Editing a nanobody against an SsgA family regulator

The target is an SsgA family sporulation/cell division regulator from Actinomycetes: MQLRLVLGDDRAVAVPATLSYSRDLPYAVTATFHTADGDIAWVFGRDLLCAGVETPSGDGDVAVWPSVVDGHEVICLSLSSPTGSALLEAEVAAVEEFLDLAYTAVPAGTEGEHLDLDAELAALLSDDPSPQP

The starting nanobody, numbered sequentially rather than by an antibody scheme, is: QVQLVESGGGLVQAGGSLRLSCAASGFTFDPLLMAWYRQAPGKEREWVAAIDLVRGSAKYADSVKGRFTISRDNAKNTVYLQMNSLKPEDTAVYYCYVVSGRTYWGQGTQVTVSA

The predicted pose of the binder on its target:
């Protein structure tokens, strides 16, 4: 789905970014930004994104909350690293559809059936305040 | 160093009012969102209200709509929660929450509403 980068003063631009979900990382989602210098990935909790649709949610370097822009509901995503931060927005319907597909693929409470412990630990270390490049 | 200082808690009779404040300082990035959460004894922490500091919009939990108002000062470093028509079920520790690059939690201020 398409994300929009907020530039301040209520301006936003479409960015080359994708959200993805894999059964191999059942507790996580990945936001990938496609830059001229290559892809930059952020891994964070699937349940964090889901909670953020309804109420502000997040600990550490990733936060998700619902907001309104020009009378339209959006989902805001804040990402930070030692070198900077970004505020992104997505349409609520697109986030809801993504989450519906992800929870259909791996229902809540069944995540352990798909768990690769080494891979999940590596991905989830960025859920902490220290994101990985 | 980031600091969040909550104040304004206390004991109040049902039907009364309190105004909480959260003063935030020491951020590297401008704050994007400030919110209030609360936690009653034996219960999970729950969201109460938030203000989007970029867009200026406020949102409220259904249980407090019409009674609570979230606002900010012009410098966007202090957020207030005006709590009117307080009920005993509003009794909780109230926590300030800030998104400013990273997320930050205050230490909390106790609000007690007696019947």

All structures and effects described here come from computation, not from experiment.

If L to N at position 33 and S to R at position 57 are applied to the binder, predicted binding goes down sharply. In the parent sequence, L33 in CDR1 rests against the target's P56 and W65, and S57 in CDR2 hydrogen-bonds to the target's S67. The candidate cannot be placed reliably. Polar asparagine may suit the two rings poorly, or arginine may be too large.

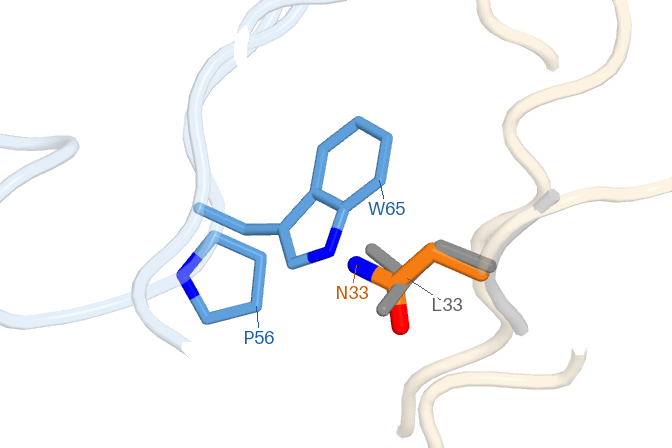
L to N at position 33 beside target P56 and W65, with the old side chain gray, the new one orange and target residues blue. The close-ups each come from a single predicted structure, whose polar contacts are dashed; the text follows the consensus of the predictions, so the two can differ.

With L to Y at position 33 and R to M at position 55, the modelled grip loosens greatly, and no dependable pose emerges. R55 in CDR2 normally touches the target's V69 and forms a salt bridge with its E89. Methionine cannot supply that charge, and tyrosine may crowd the space leucine fills.

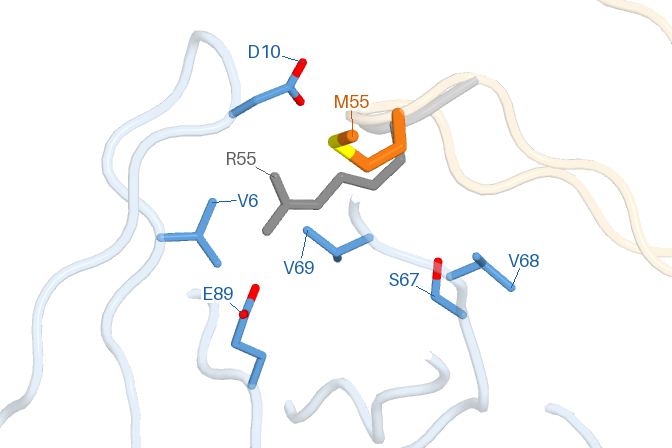
R to M at position 55, overlaid on the parent pose near target V69 and E89.

The candidate with A to F at position 50 and T to I at position 103 is scored against the parent sequence, and its predicted binding is about equivalent. F50 in CDR2 keeps alanine's contact with target P56 and reaches P66. In CDR3, I103 keeps threonine's contact with target D59 and its backbone pairing with G60, and adds G58 and A63. However, the hydroxyl's bond to G60 disappears, as does the bond from binder Y97 to target G58. Gains and losses may cancel, and neither edit is kept.

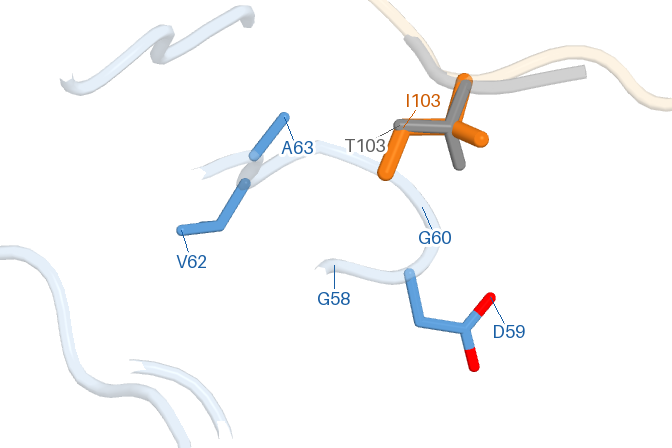
T to I at position 103 near target G58, D59, G60 and A63.

After R to W at position 55 and T to R at position 103, predicted binding is reduced. The candidate's placement is uncertain. Tryptophan cannot form the salt bridge with target E89, and arginine may be too long to lie against target D59 and G60.

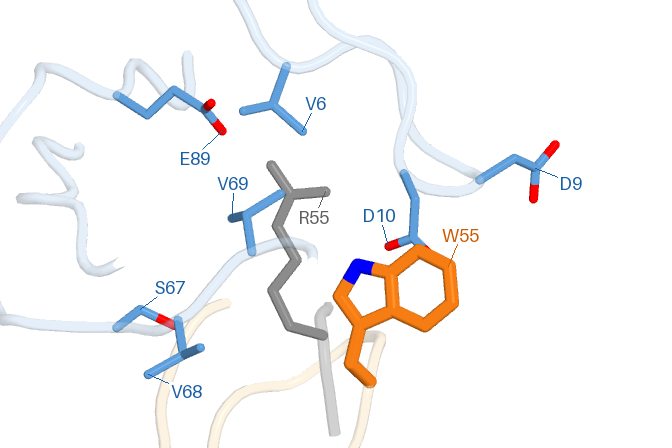
R to W at position 55, overlaid on the parent pose near target V69 and E89.

With K to R at position 59 and T to S at position 103, the binder is expected to bind much more tightly. R59 in CDR2 lies against target P66, as lysine did. S103 gives up threonine's hydrogen bonds and only brushes target G58, G60 and A63, while binder Y97 gains contact with P56. These contacts do not readily explain so large a gain, and neither edit can be credited alone. This candidate becomes the parent sequence.

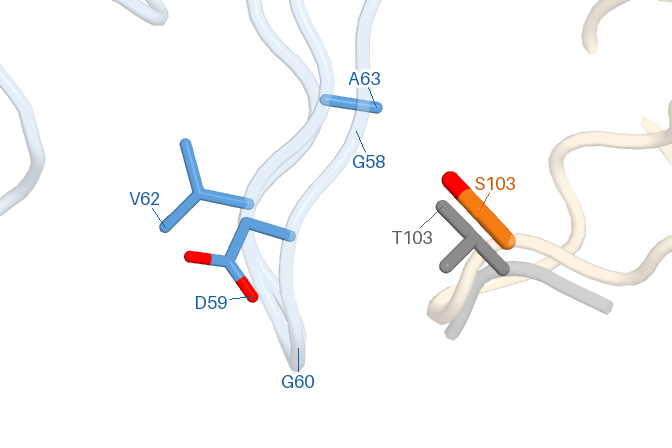
T to S at position 103 near target G58, G60 and A63.

Benchmarked against this new parent, the candidate with F to Q at position 29 and L to V at position 33 ranks lower for predicted binding. In CDR1, Q29 trades phenylalanine's packing on target G84 and S85 for a hydrogen bond to S85. The shorter V33 keeps target W65 but misses P56. Binder A50 picks up P56, but V54 leaves target L87 and G101 loses its backbone bond to target S80. The lost packing plausibly outweighs the gains.

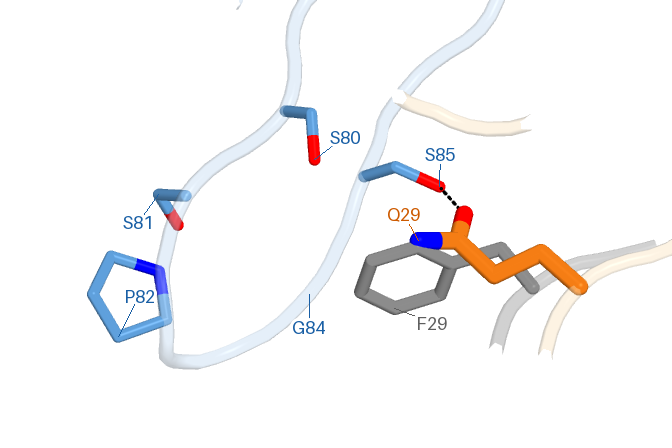
F to Q at position 29 near target G84 and S85.

If D to H at position 52 and S to M at position 103 are applied, predicted binding falls steeply. The parent's D52 in CDR2 hydrogen-bonds to target S67. Both replacements are bulkier and might crowd the interface, but without a trustworthy pose this remains a guess.

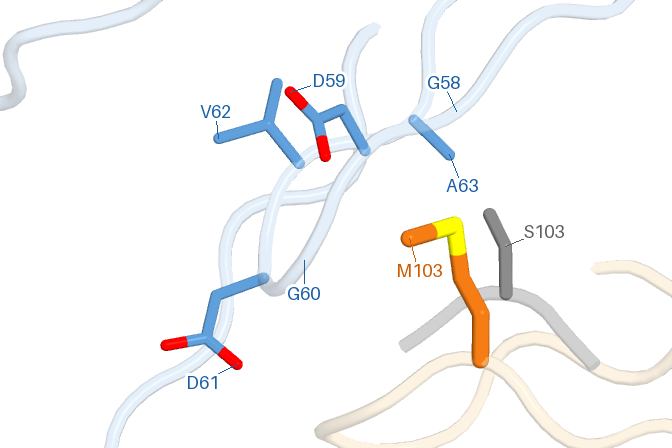
S to M at position 103 near target G58, G60 and A63.

With S to G at position 57 and S to R at position 103, the computed grip loosens markedly, and the binding mode is unresolved. Glycine removes the hydroxyl that bonds to target S67 and makes the backbone more flexible. Arginine again puts a long side chain where a small one has served.

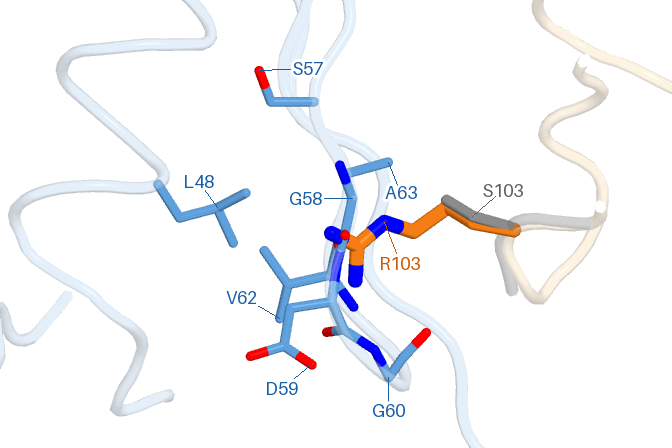
S to R at position 103, overlaid on the parent pose near target G58, D59 and G60.

Scored against the parent sequence, the candidate with F to L at position 29 and S to R at position 103 is predicted to bind far worse. It has no reliable pose either. Leucine removes the ring lying on target G84 and S85. R103 has now accompanied a loss with three different partner edits, which makes it suspect despite the acidic target D59 nearby.

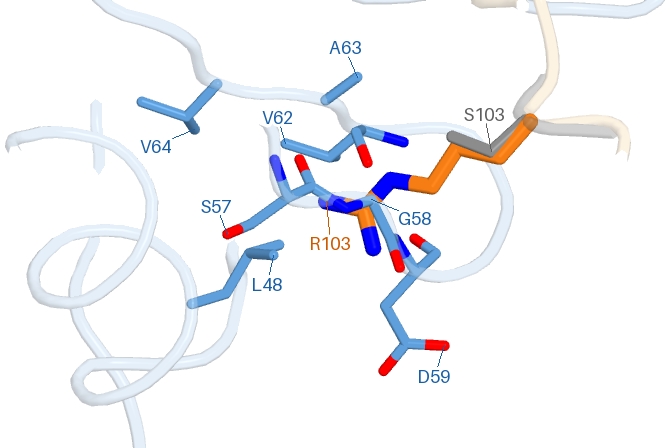
S to R at position 103, overlaid on the parent pose near target G58, D59 and A63.

After V to A at position 99 and R to D at position 102, both in CDR3, predicted binding is greatly reduced. In the parent, V99 fits against target A63 and W65, while R102 touches G60 and forms a salt bridge with D61. The new complex is uncertain, but alanine offers less nonpolar surface, and aspartate would probably repel D61.

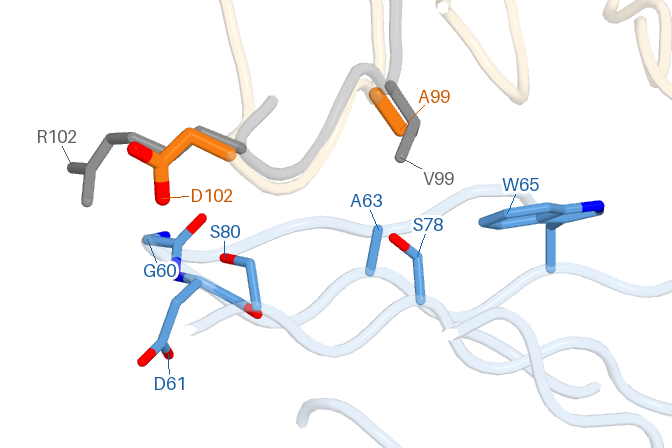
V to A at position 99 and R to D at position 102 near target G60, D61, A63 and W65.

With L to I at position 33 and S to V at position 57, the binder is expected to bind much less tightly. I33 still touches target P56 and W65. V57 loses the hydrogen bond to target S67 and only grazes V68, and binder V54 loses target L87. Both new side chains branch close to the backbone, which may disturb the fit of the loops.

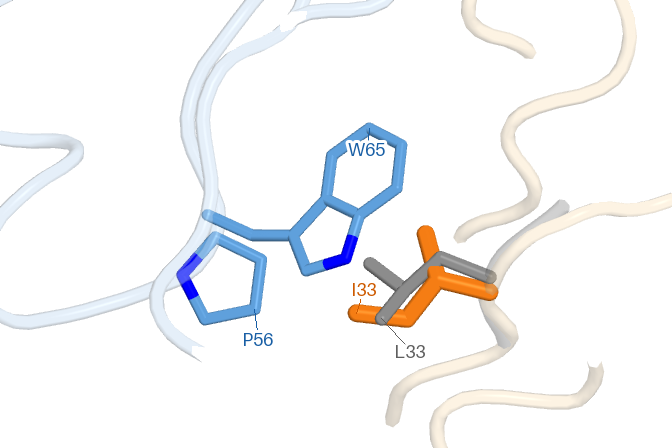
L to I at position 33 beside target P56 and W65.

Benchmarked against the parent sequence, the candidate with L to I at position 33 and R to V at position 59 ranks far lower for predicted binding. Its pose is unclear. Valine may be too short to reach target P66. Every replacement of L33 has also come with a loss, suggesting that leucine's shape matters, although it is never edited alone.

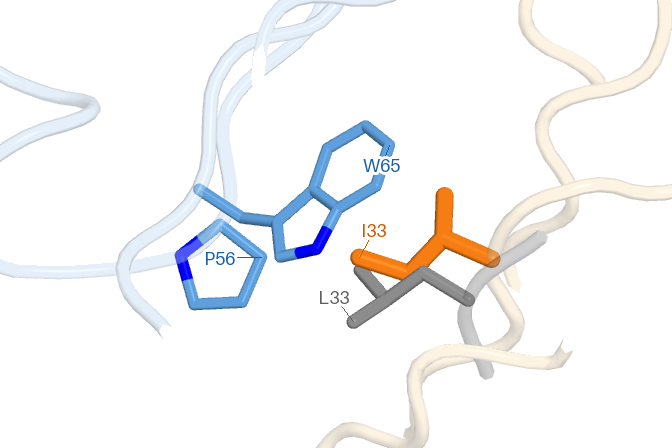
L to I at position 33 beside target P56 and W65.

If Y to F at position 97 and R to Q at position 102 are applied, predicted binding goes up. F97 in CDR3 loses tyrosine's hydrogen bond to the backbone of target G58, but keeps target P56 and adds target S57. Q102 replaces the salt bridge to target D61 with a hydrogen bond. The binder's own S57 loses its bond to target S67. The contacts do not clearly explain the gain, but neither the hydroxyl at 97 nor the charge at 102 appears essential. Both edits enter the parent sequence.

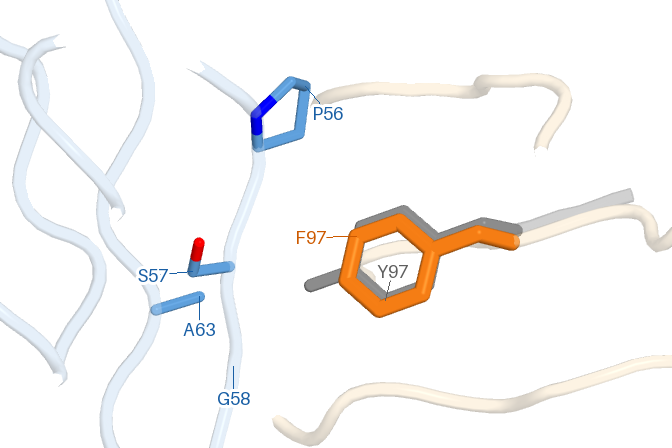
Y to F at position 97 near target P56, S57 and G58.

With D to P at position 52 and V to I at position 54, both in CDR2, the modelled grip tightens. P52 only skims target S67, to which aspartate was hydrogen-bonded, and I54 contacts target G8 where valine contacted L87. Proline may stiffen the loop in a useful shape, and isoleucine reaches further, but their contributions cannot be separated. Both edits are carried forward.

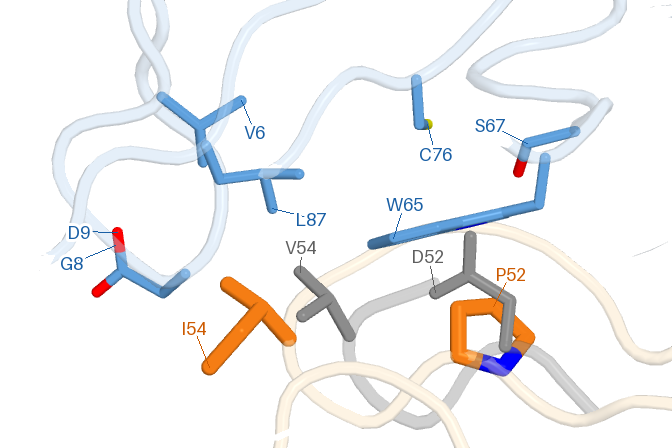
D to P at position 52 and V to I at position 54 near target G8, S67 and L87.

The candidate with S to N at position 57 and F to R at position 97 is scored against the updated parent, and its predicted binding is far worse. No credible pose is found. In the parent, binder S57 pairs backbone to backbone with target V68, and F97 lies on target P56 and S57. Asparagine may upset that pairing, and arginine puts a charge where an aromatic ring has fitted.

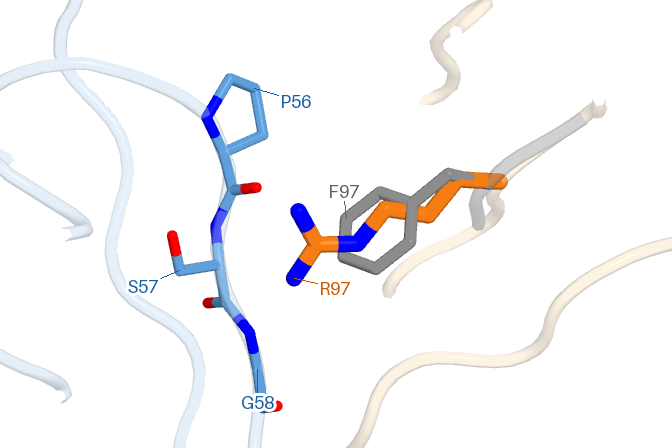
F to R at position 97, overlaid on the parent pose near target P56, S57 and G58.

The best design carries P52, I54, R59, F97, Q102 and S103. It has a confidently modelled interface and is predicted to bind far better than the start.

Its sequence is: QVQLVESGGGLVQAGGSLRLSCAASGFTFDPLLMAWYRQAPGKEREWVAAIPLIRGSARYADSVKGRFTISRDNAKNTVYLQMNSLKPEDTAVYYCFVVSGQSYWGQGTQVTVSA

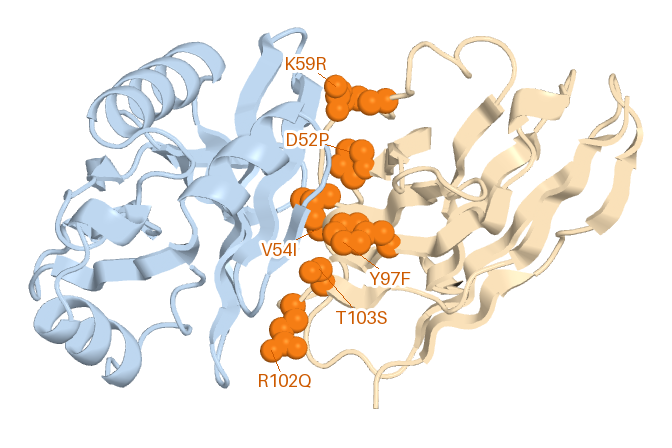
The final complex, with the target pale blue, the binder pale orange and side chains that differ from the start as orange spheres.

Against this target, the predictions favor nonpolar and aromatic side chains around its P56 and W65, supplied by binder L32, L33, W47, F97 and V99, with Y37 hydrogen-bonding to the P56 backbone. They also favor the ring of binder F29 over target T83 to S85. In CDR2, the preferred combination is proline at 52, isoleucine at 54 against target G8, arginine at 55 for target E89, serine at 57 beside target V68, and arginine at 59 on target P66. In CDR3, it is a neutral hydrogen-bond donor at 102 for target D61 and a small residue at 103.

Because the edits come in pairs, the cautions are tentative. The predictions argue against replacing L33, R55 or S57, shortening position 59 or 99, and introducing arginine at 97, aspartate at 102, or arginine or methionine at 103. They do not require every hydrogen bond to be preserved, since each improved candidate gives some up.